The target is an archaeal SprT-like domain-containing protein, and the sequence used here may be just one domain of it. The binding site combines a helical surface with loops on either side, one of which forms the tail of the chain. The binder is a helical miniprotein of 71 residues. All structures and effects on binding described here come from computation, and none has been measured in an experiment.

Target sequence: MKMTTKIDIENIKSKVIDLTKVDSIKILTKKIRAIAYYDWEKDLIVINEDIFKNVSEDCLTYIIVHEVIHKLTNTKGHGAKFLNKLLSIYSMDEITKYETEIYSAIQKSNLRTKLL

Starting binder sequence: NELEKFFYEILKGLDSQSQKVFFTRFKLAYDRFVAKNEDKFSPEDLKYLEDLLDSFGDVFLEVLDERAKNQ

Here is the predicted structure of the unmutated complex.
Amino acid sequence: MKMTTKIDIENIKSKVIDLTKVDSIKILTKKIRAIAYYDWEKDLIVINEDIFKNVSEDCLTYIIVHEVIHKLTNTKGHGAKFLNKLLSIYSMDEITKYETEIYSAIQKSNLRTKLL
Amino acid sequence: NELEKFFYEILKGLDSQSQKVFFTRFKLAYDRFVAKNEDKFSPEDLKYLEDLLDSFGDVFLEVLDERAKNQ
């Protein structure tokens, strides 16, 4: 019998809200080239569907928090405001763990992904 | 360019997991260095540093793709 892990998106949303203190978040998965991005026009976090299905729930939480930080700091890049906020939530070891998990998912899915 | 080739050769000398850990730590250290010294760089320098990191990311992805083909 094959054990499968069901993604609990509402549990993930709850964790993201707790970590970032935002009021609510909207999440969409679809076929995109990036790992994820924040859509300022729609106030929406878009996640690569192949990444979504190939990483752990904790890694998904990290990906979503990363995009919420862009919203909170009003940044497109990873300057001081972004990095200070990210490191207030995640340790360097946690970031390393989740980023390597993302890269493994990219490799497994043979994605042509932008790492920006 | 010579930096990209050098970066490629370093990565090729590592196993798959080590490549991912190395790039993750390199990217984090790079971004932290730029952020720490942000006020000492012109806007043109910051753009160049961003583009350079992006090019190293492209090299990393190339290395990952080569491993997938060689399985």

At the start, the binder's second helix lies across the site. Its K20 rests on the target's T100, Y103 and S104 and hydrogen-bonds to S104 and Q107, while its F23 lies against Y103 and L115. Farther along, the binder's T24, R25, L28, D31, R32 and A35 follow a path from the target's E99 and T96, past M92 and L83, to H78 and A80. From the third helix, the binder's D54, F60 and L61 meet the target's tail at L115 and L116, with F60 also touching Y103. Each trial swaps one or two binder residues in the best design so far and is compared with that design.

Trial 1 makes the swap S16→L, and predicted affinity is lower. The serine, in the second helix, only grazes the target's Q107, whereas the leucine packs against it. The added contact does not explain the loss, though a greasy side chain may be a poor partner for a polar amide at the rim of the site. More contact does not always make a better design, and S16 stays.

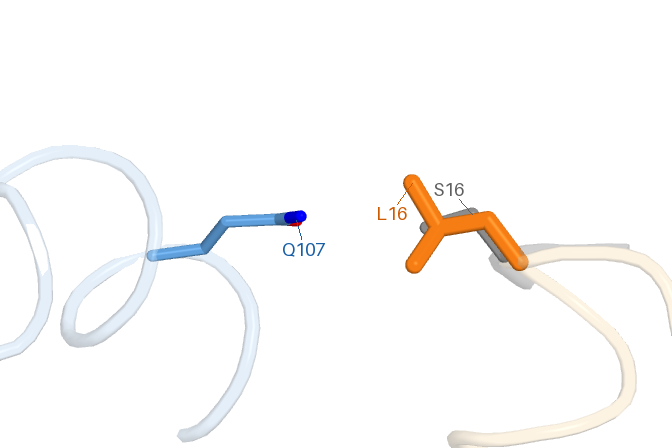
S16→L beside the target's Q107, with the old side chain in gray, the new one in orange and target residues in blue. Only one of the repeated predictions is pictured each time, with dashes for its possible hydrogen bonds; only those that persist from model to model count as bonds in the text.

In trial 2, T24→E is predicted to weaken binding greatly. The threonine sits in the second helix against the target's T96 and E99. With glutamate there, the complex cannot be modelled with confidence, so no new contacts can be described. A plausible reading is that a longer, negatively charged side chain crowds this close approach between helices and is repelled by E99. The swap is dropped.

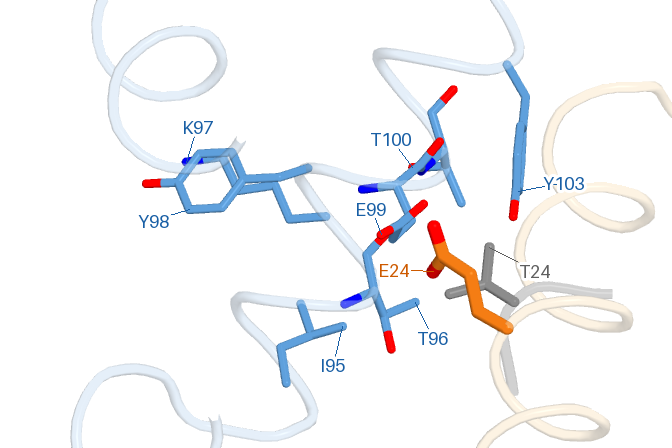
T24→E, with the variant laid onto the earlier design's pose, near the target's I95, T96, K97, Y98, E99, T100 and Y103.

Trial 3 tries D31→R, and the design is predicted to bind far more tightly. The aspartate, farther along the second helix, simply rests on the target's H78. Arginine keeps that packing and adds hydrogen bonds to H78 and to the backbone of the target's L116, linking separate loops of the site. Its length and its ability to donate hydrogen bonds probably both matter. Because L116 ends the modelled chain, a positive charge may also suit the terminal carboxylate better than a negative one.

Other binder residues gain contacts too: K27 hydrogen-bonds to the L116 backbone, L28 reaches the target's I95, and R32 reaches M92. This variant becomes the best design so far.

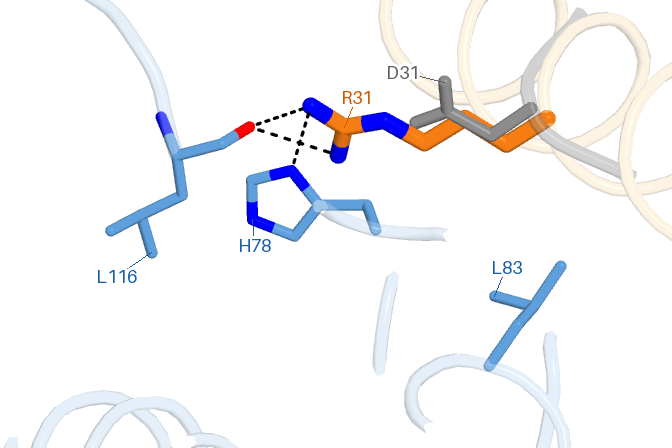
D31→R with the target's H78, L83 and L116.

Trial 4 combines T24→A/R32→M, and predicted affinity is higher. At position 24, threonine lies against the target's T96 and E99, while the smaller alanine meets T96 and Y103. At position 32, methionine covers the same target residues as arginine, L83 and M92, but brings no charge to that hydrophobic patch. Elsewhere, the binder's R25 gains packing on T96 and its E62 forms a salt bridge with the target's R112, while its L64 stops packing on Q107.

Alanine may let the helices sit together more comfortably, which would fit the result with glutamate, and methionine may be the better chemical match for its neighbours. Since the swaps arrive together, neither can be given the credit alone. Both are carried forward with R31 in the best design so far.

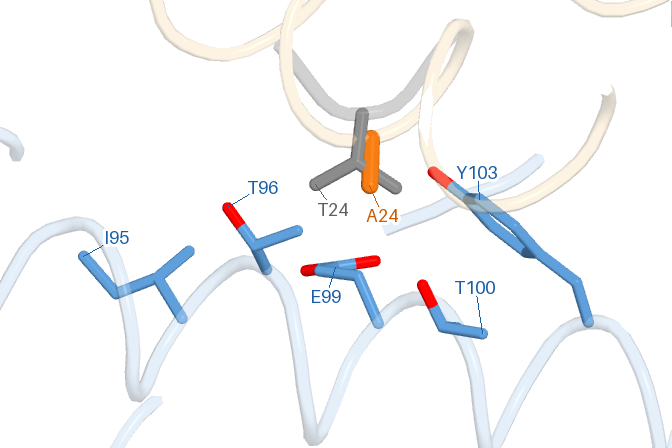
T24→A among the target's I95, T96, E99, T100 and Y103.

The swap in trial 5, Q17→E, is predicted to be neutral. Glutamine and glutamate alike only brush the target's T100 from the early part of the second helix, so the new charge probably has little to act on. The salt bridge between the binder's E62 and the target's R112 disappears without an evident cost. Q17 is retained.

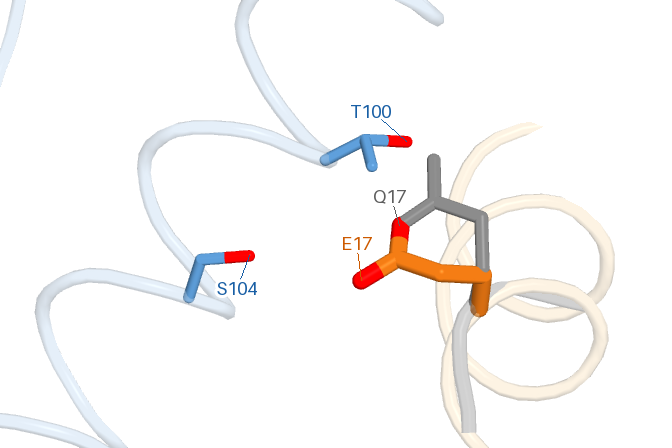
Q17→E near the target's T100 and S104.

With P43→K/D65→F in trial 6, predicted affinity is about the same. Both positions are in the third helix, and neither proline nor lysine at 43 keeps contact with the target. The aspartate at 65 only skims the target's R112, whereas phenylalanine spreads over I106, N110, L111 and R112. The binder's L64 and A68 also come to rest on the target's Q107, and R25 hydrogen-bonds to T96, but A24 loses Y103. The broader footprint brings no computed advantage, and neither swap is kept.

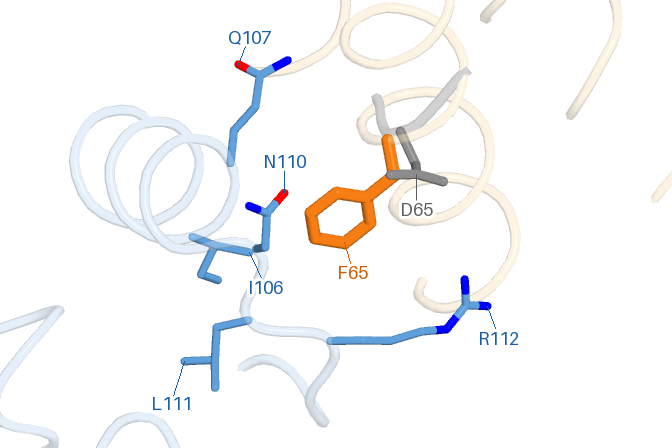
D65→F with the target's I106, Q107, N110, L111 and R112.

Trial 7 tests D65→F alone, which leaves predicted binding essentially unchanged. The ring again replaces a glancing contact with packing on the target's I106, N110, L111 and R112. The binder's L64 gains Q107 and its A24 loses Y103, as before. This makes it unlikely that K43 was hiding a benefit in the previous trial. Perhaps covering this partly polar edge yields only enough to offset giving up an acid near R112. The aspartate stays.

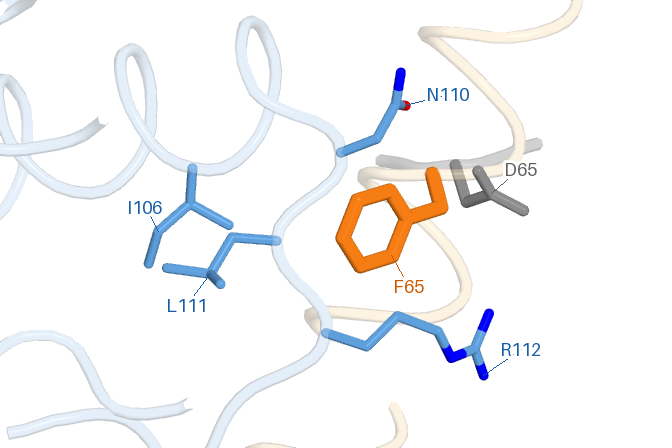
D65→F against the target's I106, N110, L111 and R112.

In trial 8, R25→K/D65→F is expected neither to help nor to hurt. Lysine at 25, in the second helix, lies on the target's T96 as arginine does, and both offer a long stem with a positive tip. F65 takes up its usual patch from I106 to R112. The binder's K20 gains packing on the target's S104 and L64 on Q107, while A24 parts from Y103. The best design so far is unchanged.

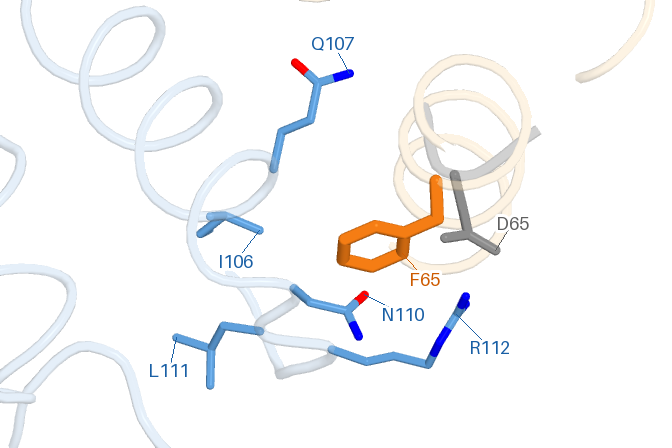
D65→F, one of the paired swaps, beside the target's I106, Q107, N110, L111 and R112.

Trial 9 introduces K27→Y, which is predicted to be deleterious. From the middle of the second helix, the lysine forms a salt bridge with the target's E99 and hydrogen-bonds to Y103 and the L116 backbone. Tyrosine keeps the backbone bond and packs on L115 and L116, but gives up the links to E99 and Y103. The binder's M32, E38 and F60 also lose their packing on the target's L83, A80 and L115, respectively, although R25 gains a hydrogen bond to T96 and A35 touches G79.

The likely lesson is that a ring cannot replace a flexible, charged side chain that ties the target's helix to its tail, and its bulk may unsettle the neighbours as well. K27 remains.

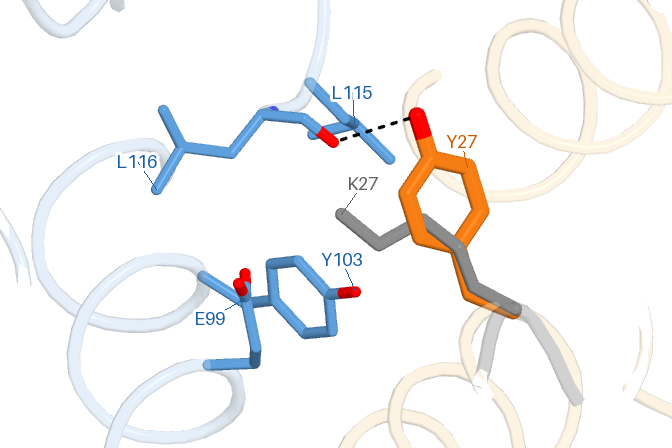
K27→Y among the target's E99, Y103, L115 and L116.

For S55→A/D65→F in trial 10, no real change in affinity is predicted. Position 55, in the third helix, has no lasting contact with the target as serine or alanine. F65 covers the target's I106, N110, L111 and R112, and the binder's L64 again meets Q107. This time A24 keeps Y103, so losing that contact is unlikely to be what cancels a gain from the ring. The pair is set aside.

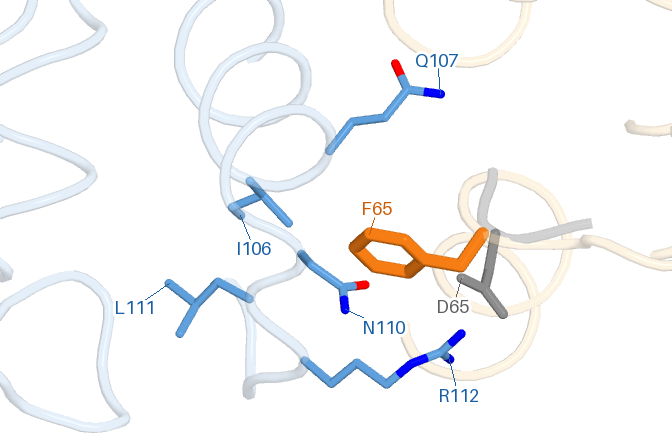
D65→F next to the target's I106, Q107, N110, L111 and R112.

Trial 11 pairs E50→D/F60→M in the third helix, and the design is predicted to bind about as tightly as before. Glutamate at 50 scarcely reaches the target's H78, and the shorter aspartate has no stable contact. Phenylalanine at 60 lies on the target's Y103 and L115, while methionine keeps only Y103. Contact with the target's L83 passes from the binder's M32 to R31, R25 hydrogen-bonds to T96, and the E62 salt bridge is lost. Another sizeable hydrophobic residue seems tolerable at 60, at least in this pairing, but neither swap is adopted.

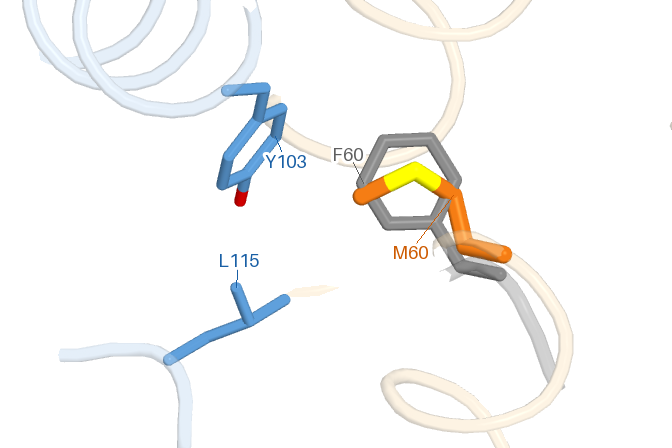
F60→M with the target's Y103 and L115.

In trial 12, F33→Y has a neutral predicted effect. Although it belongs to the second helix, neither ring engages the target, so the added hydroxyl finds no partner there. The binder's R25 gains packing on the target's M92 and a hydrogen bond to T96, while E62 lets go of R112. These contacts shift after a swap outside the interface, which suggests that they are loosely held. F33 is kept.

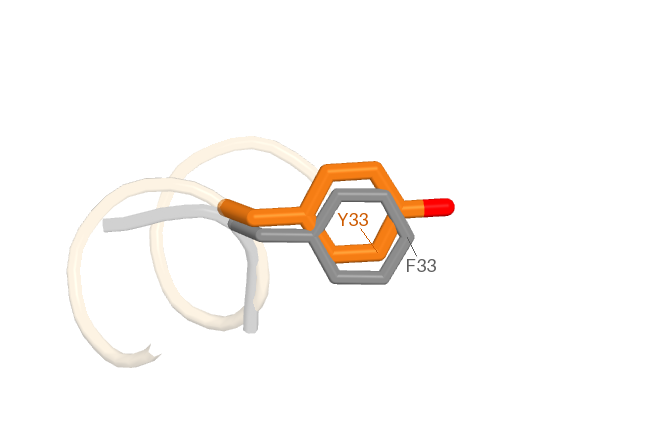
F33→Y, with no target residue close enough to be drawn.

Trial 13 applies D65→F/N70→Q, and predicted affinity holds level. Near the binder's end, neither asparagine nor glutamine at 70 settles on the target. F65 makes its familiar contacts, and the binder's K20 and L64 gain packing on the target's S104 and Q107. In exchange, the binder's A24, E38 and E62 lose packing on Y103, packing on A80 and the salt bridge to R112, respectively. These changes appear to balance, and the swaps are not carried forward.

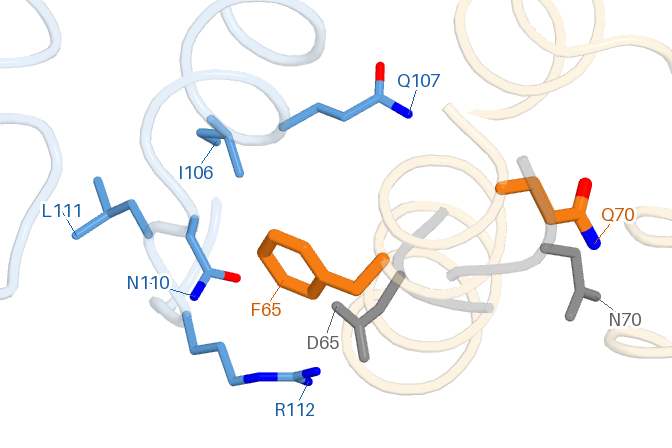
D65→F/N70→Q, with the target's I106, Q107, N110, L111 and R112.

R25→K by itself, in trial 14, makes no appreciable difference to predicted binding. Lysine leans on the target's T96 just as arginine does, and no other contacts change. In agreement with trial 8, the position does not seem to need arginine's particular head group. With nothing gained, R25 stays.

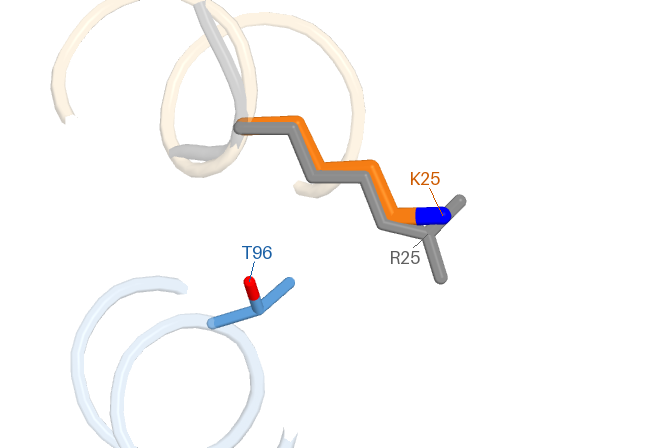
R25→K beside the target's T96.

Trial 15 makes K47→E/D65→F, and the pair is predicted to be neutral. Position 47, in the third helix, stays clear of the target with either charge, which probably explains why the reversal is tolerated. F65 again trades a light touch on the target's R112 for the wider patch, and the binder's K20 and L64 pack on S104 and Q107. Neither swap is taken up.

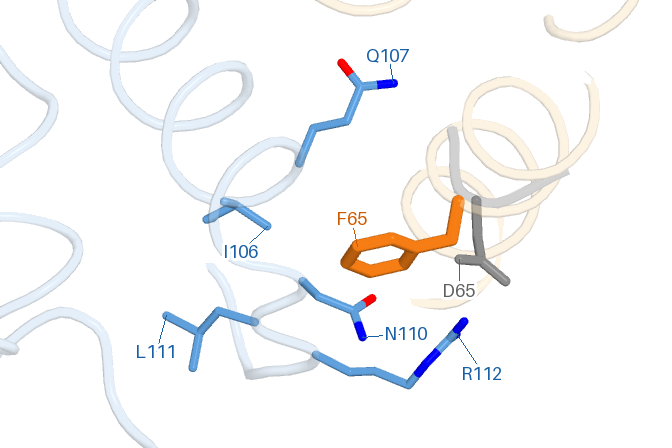
D65→F near the target's I106, Q107, N110, L111 and R112.

In trial 16, F6→A/D65→F leaves predicted affinity much where it was. Position 6 is in the first helix and does not hold the target as either residue, although removing a large ring could affect the binder's own stability, which this comparison does not address. F65 occupies the same patch, the binder's R25 hydrogen-bonds to the target's T96, L64 packs on Q107, and E62 loses R112. Both swaps are left out.

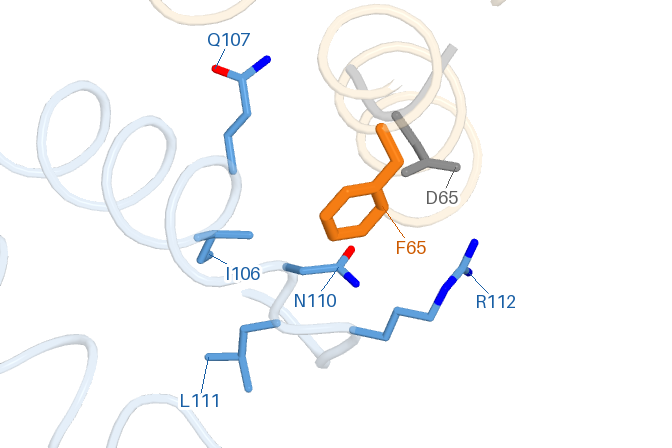
D65→F alongside the target's I106, Q107, N110, L111 and R112.

The best design overall is the one from trial 4, carrying T24→A/D31→R/R32→M. It is predicted to bind far more tightly than the starting design, and its interface is modelled with confidence.

Final binder sequence: NELEKFFYEILKGLDSQSQKVFFARFKLAYRMFVAKNEDKFSPEDLKYLEDLLDSFGDVFLEVLDERAKNQ

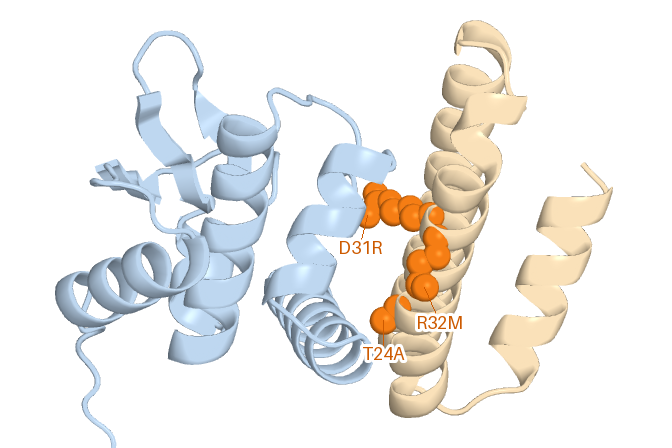
The whole final complex, with the target in pale blue, the binder in pale orange and the side chains that differ from the start as orange spheres.

The predictions favor a binder whose second helix carries the interface with long, positively charged side chains. The clearest cases are arginine at 31, linking the target's H78 to the L116 backbone, and lysine at 27, joining E99, Y103 and that same backbone. If the natural protein continues past L116, this region could behave differently. The binder's K20 adds hydrogen bonds to the target's S104 and Q107, though it is never varied, and position 25 accepts arginine or lysine against T96.

Around these polar links, the predictions favor a small residue at 24 together with an uncharged, hydrophobic one at 32 over the target's L83 and M92. The binder's F23, F60 and L61 cover the target's Y103 and L115 between them, and its L28 covers M92 and I95, though of these only position 60 is tested. The choices to avoid are glutamate at 24, aspartate at 31, tyrosine at 27 and leucine at 16. Extra aromatic packing at 65 and the tested swaps away from the interface offer no predicted gain.